# Recognizing a mixed acidic and nonpolar surface on YbeY

A surface that mixes carboxylates with nonpolar side chains poses a chemical problem: covering the nonpolar groups is favorable, but taking water away from the neighboring charges is costly. Such a site on the endoribonuclease YbeY from Hyphomicrobium was the target of a 65-residue minibinder. All structures and effects on binding described here came from a predictive model, and none was measured in a laboratory.

Target sequence: MSPVAPVTNAPPANGTDDAQADADPPISLDIDVVHEDGDWAAVAGADALVREAAAALAAELAPIEGEVCVALSSDAQVAELNGSYRGKPAPTNVLSFPAVPMLPVDGEPRFLGDIVLALETMRREAAELKLPVEHHMQHLAVHGILHLLGYDHETGEEAQVMESLEIRILARLGIPDPYAAAGELVENS

Starting binder: NMVIRMYIRMYYREYKHDARLARKYLNLFLYSSEEPEYNKRVVIQLLSQMRVLAKLIEDLLEKMQ

Here is the predicted structure of the unmutated complex.
């Protein structure tokens, strides 16, 4: 019986693989946005904001493929989901529901699962942090999708990896580092 | 209640994804000479998963009023 071979991701490509400008676009996430609950008309362009956040995430993590459902919901629905799923109803800003585990089909996009955004908590947090609601919404969408992709923040090392990705993805959207030290915020005020 | 409908929609989205792939790989198995054993196994796996999802949805529907 042979020893376990090391897991090999695609090797780094150091050639001139951009010989043709505007080659095939990077593979992207397929996003379905559904309105479940809450007055989301209060957030102009909510569907587009989610799709832009997902596109920035896909560009940073390319090559990547998958289907994600983003549910725009309310604190009430999220609290009920949180209680049923995690055993204690509590408001939270975003929940992630990974798809049922299954063997992957080589070369095919996976259904990654659902994320659910809580409107009232999201808006309250944006106001408290003095952030544009659009920036906070896109951060939460990125955060939720990264959880579907298997990123987590249970340890300090995991948190640093996930937060570094969030910072890079949000930078593609023109959103400042959400984890910036307070000293840098004072310099801007 | 709102939670049961949400779970039904979640499972049904996953079911639809599996069905699209099952159709694709069944066509590959029936009409292509490439990798027939792999394509067949993929279809069987997807159908098995769809049966699980269908049962989950059925059980949730029976709980609704």
């Amino acid at each position: 019986m042979s020893p376990v071979a090391p897991v090999t991701n695609a090797p780094p490509a150091n050639g001139t693989d951009d010989a043709q400008a505007d080659a095939d676009p990077p593979i992207s996430l397929d996003i379905d946005v559904v309105h479940e609950d809450g007055d989301w008309a209060a957030v102009a362009g909510a569907d587009a904001l989610v799709r832009e956040a997902a596109a920035a995430l896909a560009a940073e993590l390319a090559p990547i493929e998958g289907e994600v459902c983003v549910a725009l919901s309310s604190d009430a629905q999220v609290a009920e989901l949180n209680g049923s799923y995690r055993g204690k109803p509590a408001p939270t800003n975003v929940l992630s529901f990974p798809a049922v585990p299954m063997l992957p089909v080589d070369g095919e996009p996976r259904f990654l699962g659902d994320i659910v955004l809580a409107l009232e908590t999201m808006r309250r947090e944006a106001a408290e942090l003095k952030l544009p609601v659009e920036h906070h919404m896109q951060h939460l969408a990125v955060h939720g999708i990264l959880h579907l992709l298997g990123y987590d923040h249970e340890t300090g090392e995991e948190a640093q990896v996930m937060e570094s990705l969030e910072i890079r993805i949000l930078a593609r959207l023109g959103i400042p580092d959400p984890y910036a030290a307070a000293g840098e915020l004072v310099e801007n005020s | 209640n709102m939670v049961i409908r949400m779970y039904i929609r979640m499972y049904y989205r996953e079911y639809k994804h599996d069905a699209r792939l099952a159709r694709k790989y069944l066509n590959l198995f029936l009409y292509s000479s490439e990798e027939p054993e792999y394509n067949k196994r993929v279809v069987i796996q997807l159908l098995s998963q769809m049966r699980v999802l269908a049962k989950l949805i059925e059980d949730l529907l029976e709980k609704m009023q």

The binder's first helix ran from a target helix bearing Gln77, Glu80 and Leu81, across strands bearing Glu67, Phe97 and Asp114, to a long loop spanning Ala99 to Phe111. Its second helix also met that loop. At each step, a script introduced mutations into the baseline, the best design so far.

## The loop methionine and the acidic edge

In step 1, Q49M ranked worse than the starting design and was dropped. Binder Gln49 had rested against target Met102, and the variant could not be placed reliably. Pairing two methionines might seem natural, but the result suggested that a polar group was useful here.

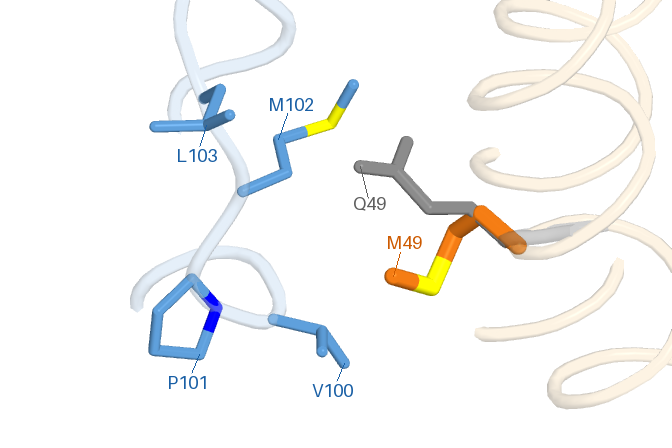
Q49M overlaid on the earlier pose near target Met102 and Leu103, with the old side chain in gray, the new one in orange and target residues in blue. These views use one predicted model apiece and draw its polar contacts as dashes; the text counts only contacts that most of the models share.

Step 2, R9K, ranked far better and became the baseline. Lysine kept the salt bridge that arginine had made with target Glu36. Elsewhere, binder Met6 exchanged contact with target Val116 for Gln77, binder Leu46 reached target Val105, and binder Lys24 lost its packing against target Glu108. The more compact charged group may have let the helices settle more favorably, although the contacts did not fully explain so large a gain.

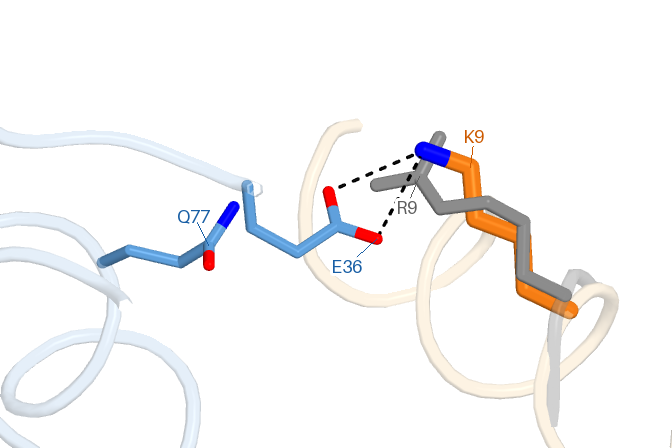
R9K beside target Glu36 and Gln77.

## The central strands and the base of the loop

The combination R13Q/L21V/Y38L in step 3 was far inferior by the score and was discarded. Binder Arg13 had lain against target Cys69 and Phe111 while forming a salt bridge with Asp114. Binder Leu21 had touched target Glu108, whereas binder Tyr38 only grazed the loop. No dependable pose emerged. Loss of the central charge pair was a plausible cause, but could not be separated from the other changes.

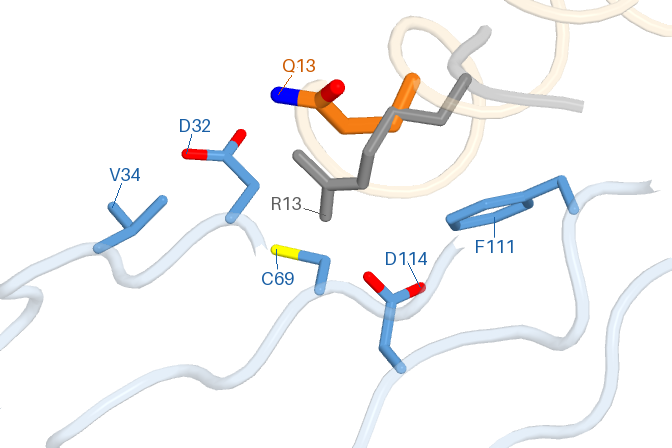
R13Q among target Cys69, Phe111 and Asp114.

Step 4 introduced M2F/E14Q/E62D, which was predicted to stabilize the complex, and all three mutations were carried forward. Binder Phe2 added target Leu81 to the existing contacts with Gln77 and Glu80. Binder Gln14, like the glutamate before it, fitted against target Ala99, Val100 and Phe111 and hydrogen-bonded to the Val100 backbone. Binder position 62 had no steady partner in either form.

Meanwhile, binder Gln49 gained a hydrogen bond to the backbone of target Leu103, and binder Met6 lost target Gln77. A neutral amide should be cheaper than a carboxylate to bury among nonpolar groups, which may have favored Gln14, though its share of the gain was not isolated.

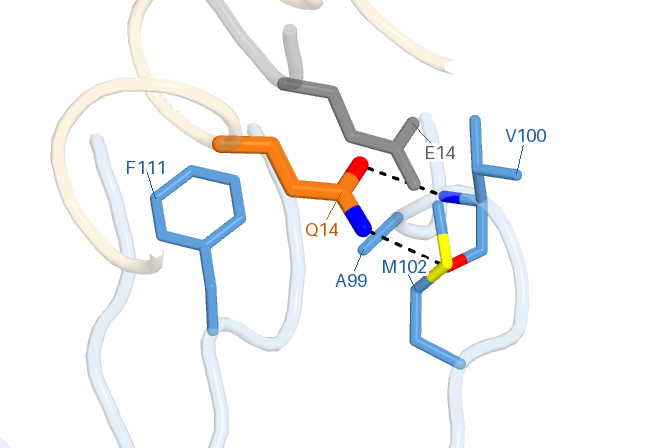
E14Q against target Ala99, Val100 and Phe111.

With H17R/V42W/L46Y, step 5 ranked far worse and left the baseline unchanged. Binder His17 had hydrogen-bonded to target Glu67 and the Pro109 backbone while nestling against Arg110 and Phe111. Binder Val42 and Leu46 had both met target Val105. All three replacements were larger, so crowding along the loop was possible, but the pose was too uncertain to show it.

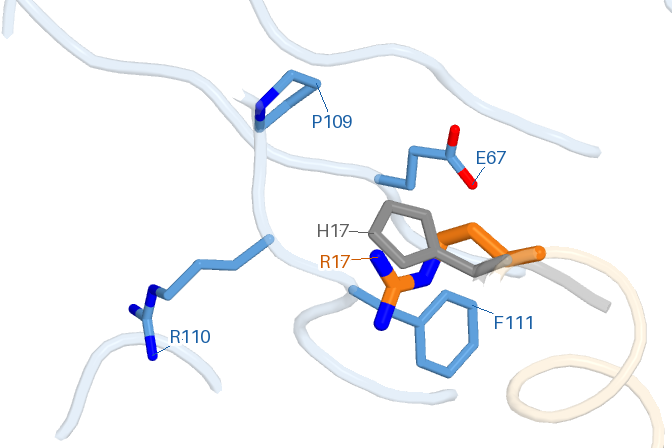
H17R overlaid on the earlier pose near target Glu67, Pro109, Arg110 and Phe111.

In step 6, F2W/K9I/R13M was predicted to destabilize the complex greatly and was rejected. It enlarged the binder's ring beside the target helix and removed the positive charges paired with target Glu36 and Asp114. The model found no convincing placement. Methionine can mimic the hydrocarbon stem of arginine but cannot form its salt bridge, so unpartnered target acids were a likely contributor.

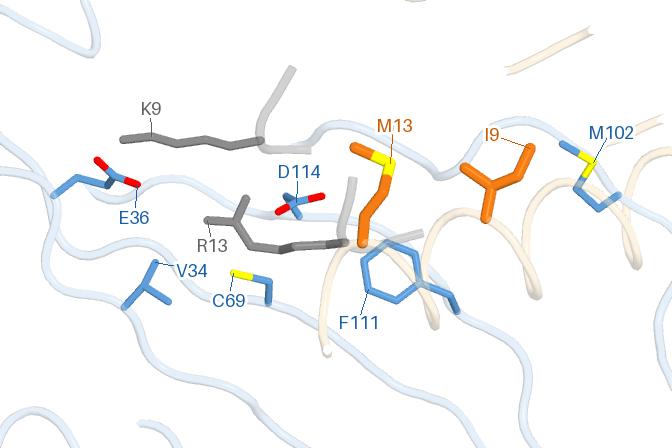
R13M and K9I overlaid on the earlier pose near target Glu36, Phe111 and Asp114.

## The outer loop

Step 7 made the single mutation Y25L, which ranked far worse, so tyrosine stayed. Binder Tyr25 had covered target Val105 and Glu108 and hydrogen-bonded to the latter, while leucine scarcely reached Glu108. Binder Gln45 and Gln49 also lost their hydrogen bonds to the target Leu103 backbone, and binder Leu46 lost target Val105. A new bond from binder Tyr38 to the target Asp106 backbone did not compensate. The reach and hydroxyl of Tyr25 apparently helped hold the loop where the second helix could engage it.

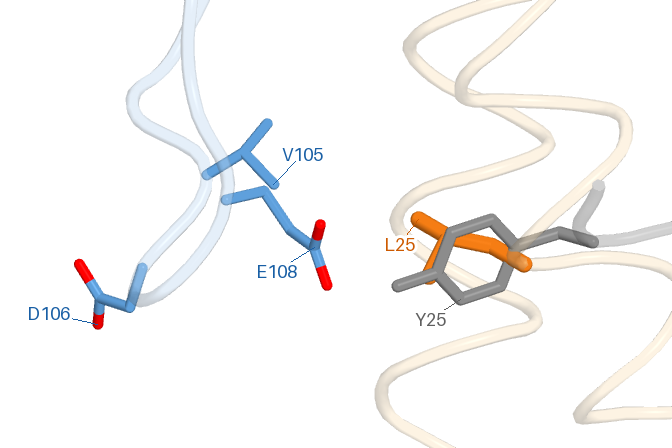
Y25L beside target Val105, Asp106 and Glu108.

N39H, in step 8, ranked about the same as the baseline and was not adopted. Neither side chain at binder position 39 made lasting contact with the target, consistent with the indifference to this exchange.

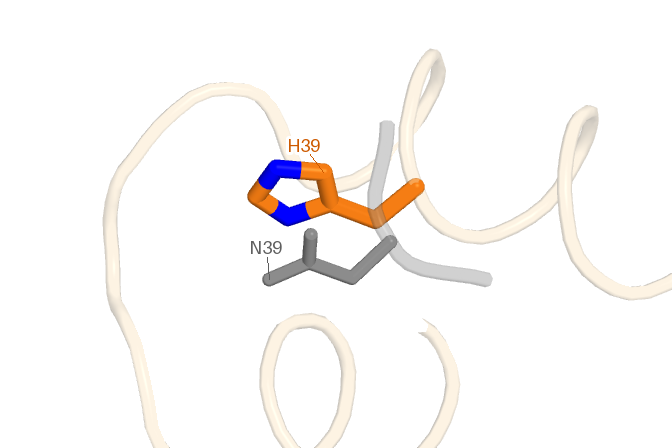
N39H, with no target residue near enough to be drawn.

## The target helix and its aromatic neighbor

Step 9 combined F2M/M6F/K9R/L28K and was far inferior by the score, so none was kept. Binder position 2 lost target Leu81. Binder Phe6 retained target Leu81 but traded Glu36 for Phe97 and Val116, and the pose shifted. Binder Arg9 still paired with target Glu36, and binder position 28 remained without a steady partner. The rigid ring at position 6 may have displaced the helix, but this step also undid the favorable R9K mutation.

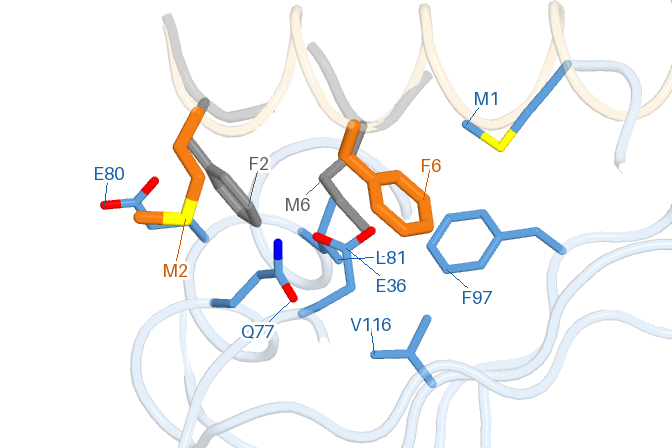
M6F and F2M near target Gln77, Glu80, Leu81, Phe97 and Val116.

In step 10, Y7G left the ranking essentially unchanged, and the baseline stood. Binder Tyr7 had leaned on target Phe97, whereas glycine only brushed target Tyr85. Even though glycine removed the whole ring and generally disfavors helices, the cost was negligible, suggesting that this aromatic contact contributed little.

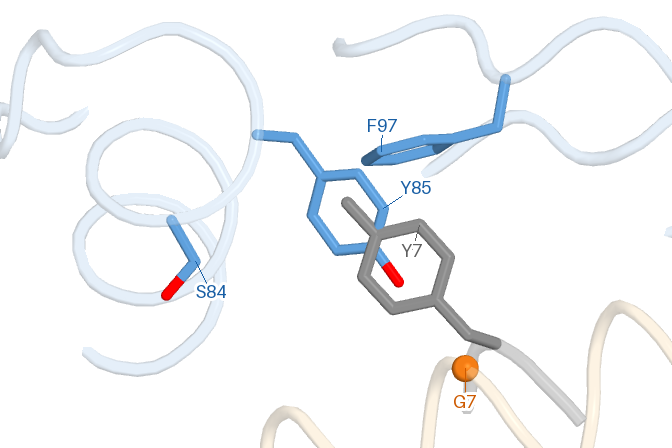
Y7G near target Ser84, Tyr85 and Phe97.

## The two ends of the long loop

Step 11, Q49H, was level with the baseline by the score and was not retained. Histidine kept the contact with target Met102, added Val100, and hydrogen-bonded to the backbone of Val100 in place of Leu103. As the pose shifted, binder Leu46 moved from target Val105 to Met102, and binder Tyr38 bonded to the target Asp106 backbone. Binder Gln14 lost its packing against target Val100, and binder His17 its bond to target Glu67. Taken with Q49M, this suggested that position 49 preferred a side chain capable of good hydrogen bonds.

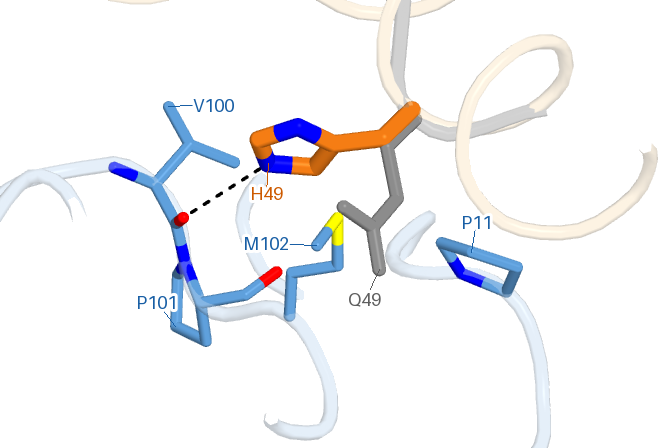
Q49H near target Val100, Pro101 and Met102, with the old binder overlaid on the new pose.

F2M/H17F/D18E/R23N, in step 12, was superior by the score and became the baseline. Binder Phe17 gave up histidine's hydrogen bonds and lay against target Glu67, Pro109, Arg110 and Phe111. Binder Met2 lost the ring's contact with target Leu81, binder Glu18 just reached target Met102, and binder position 23 still had no steady partner. Binder Met6 regained target Gln77, while binder Val52 lost target Met102.

One reading was that nonpolar packing at position 17 outweighed hydrogen bonds that water could also supply. With four simultaneous mutations, however, phenylalanine could not be given the credit alone.

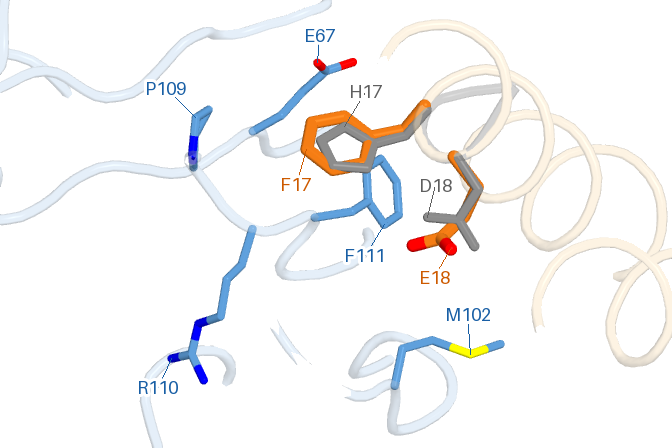
H17F and D18E among target Glu67, Met102, Pro109, Arg110 and Phe111.

## The carboxylates and the exposed loop backbone

Step 13 brought in R13E/E18R/Y25F/L56F, which ranked far worse and was set aside. No reliable pose remained. The mutations put a negative charge where binder Arg13 had paired with target Asp114, and removed the hydroxyl through which binder Tyr25 had bonded to target Glu108. Both seemed likelier causes than the changes at binder positions 18 and 56, which had only skimmed target Met102 and Val100, respectively.

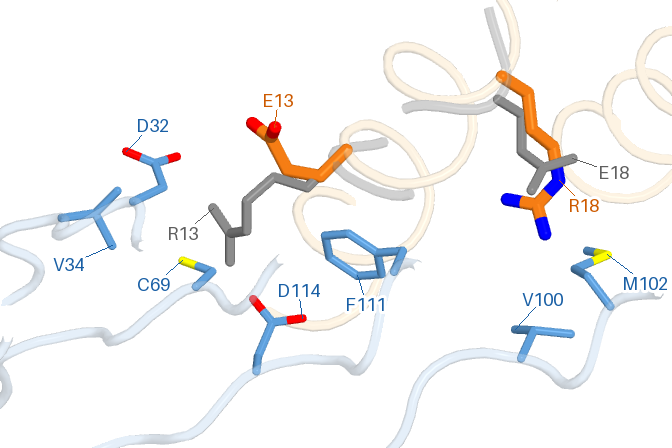
R13E and E18R overlaid on the earlier pose near target Met102, Phe111 and Asp114.

In step 14, K9Y/Q14N/K24L/Q45L was predicted to destabilize the complex severely and was not kept. Binder Lys9 and Lys24 had formed salt bridges with target Glu36 and Glu108, while binder Gln14 and Gln45 had bonded to the target backbone at Val100 and Leu103. Both charges were now gone, one amide had a shorter reach and the other was absent. These losses probably added up, though the uncertain placement allowed no closer analysis.

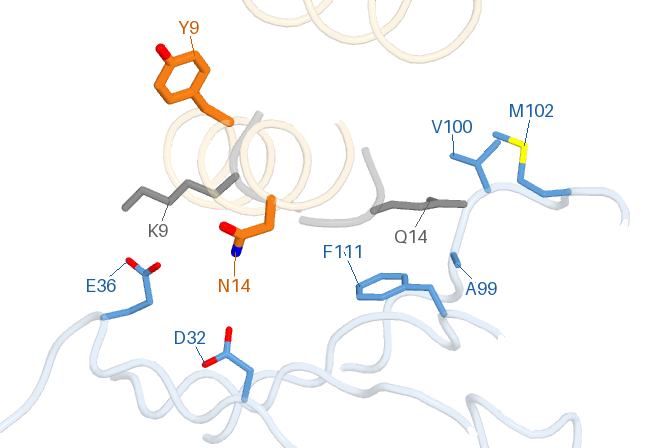
Q14N and K9Y overlaid on the earlier pose near target Glu36, Ala99, Val100 and Phe111.

V3K/Y11E/L21F/Q45R ranked far worse in step 15, and the baseline held. Binder Val3 had sat against target Glu80, Leu81 and Ser84, and binder Tyr11 against target Val100, so both new charges fell beside nonpolar groups. Bulkier residues also replaced binder Leu21 at target Glu108 and binder Gln45 at target Leu103. Either charge burial or crowding could have been responsible, and there was no trustworthy pose to distinguish them.

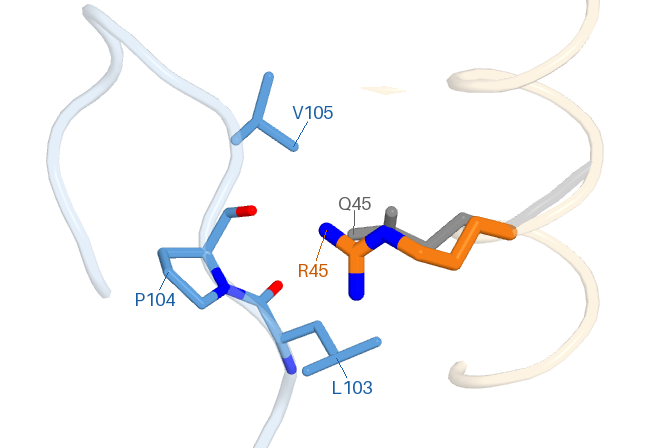
Q45R overlaid on the earlier pose beside target Leu103, Pro104 and Val105.

Step 16, Q14E/L21A/K24L, proved far inferior by the score and was dropped. It returned a carboxylate to the vicinity of target Val100, trimmed the binder leucine touching target Glu108 and removed the salt bridge to that same acid. The binder's position became uncertain. Because earlier baselines had accommodated Glu14, the weakened support for target Glu108 was a reasonable suspect.

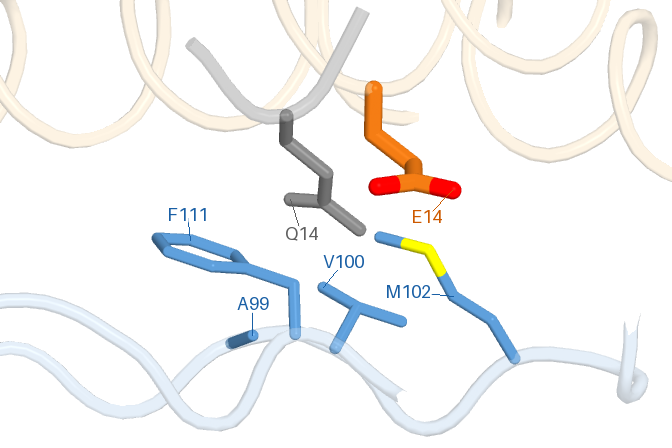
Q14E beside target Ala99, Val100, Met102 and Phe111.

In step 17, M2W/V3R/K24R ranked far worse and was rejected. Binder Met2 and Val3 had fitted against the target helix, and their much larger replacements may have overfilled that space. Arginine preserved the charge with which binder Lys24 had met target Glu108, but step 2 had shown that the two bases need not be interchangeable. Without a well-defined pose, the cause remained open.

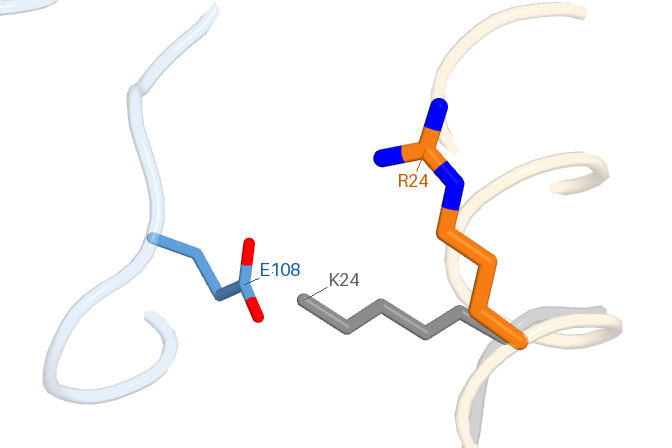
K24R overlaid on the earlier pose beside target Glu108.

Step 18, R13M/Q14T/L46R/Q49F, was predicted to destabilize the complex strongly and was discarded. It removed the binder's charge opposite target Asp114, replaced the amides bonded to the target backbone at Val100 and Leu103, and put a charge where leucine had met target Val105. The variant could not be docked with confidence, plausibly because both helices had lost complementary groups.

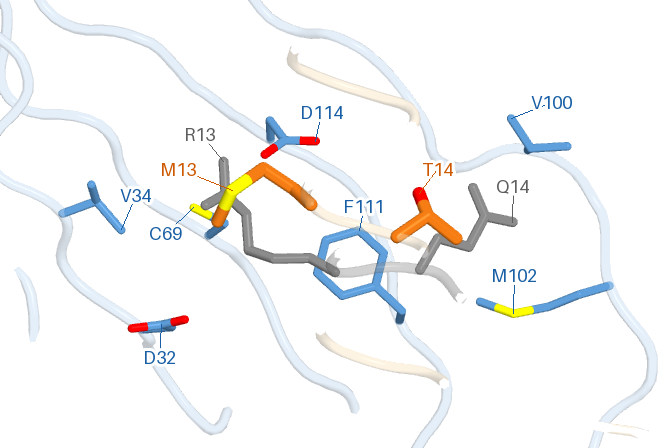
R13M and Q14T near target Cys69, Val100, Phe111 and Asp114.

## The interface as a whole

The best design was the baseline established in step 12. It differed from the start by R9K/E14Q/H17F/D18E/R23N/E62D, ranked far better, and had a confidently predicted interface.

Final binder: NMVIRMYIKMYYRQYKFEARLANKYLNLFLYSSEEPEYNKRVVIQLLSQMRVLAKLIEDLLDKMQ

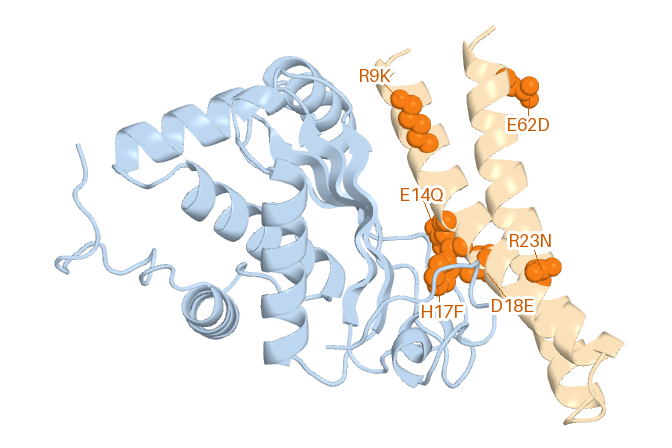
The final complex, with the target in pale blue, the binder in pale orange and side chains that differ from the start as orange spheres.

The predictions favored a first helix that matched the target's acids with positive charges: binder Lys9, Arg13, Arg20 and Lys24 faced target Glu36, Asp114, Glu67 and Glu108, respectively. Single mutations gave the clearest evidence, favoring lysine over arginine at position 9 and tyrosine over leucine at position 25. Every replacement of Arg13 or Lys24 ranked far worse, though always alongside other mutations, and Arg20 was never varied.

Around those charges, the favored binder placed moderately sized nonpolar residues at positions 2, 3, 6 and 10, a neutral amide at 14, a phenyl ring at 17 and leucine at 21. Its second helix offered Val42 and Leu46 to target Val105, and hydrogen-bonding side chains at 45 and 49 to the loop backbone. Binder positions 7 and 39 tolerated the changes tried. The predictions disfavored combinations that left target acids unpaired, removed hydrogen bonds to the target backbone at Val100 and Leu103, or added charge or much bulk at binder positions 3, 42 and 46.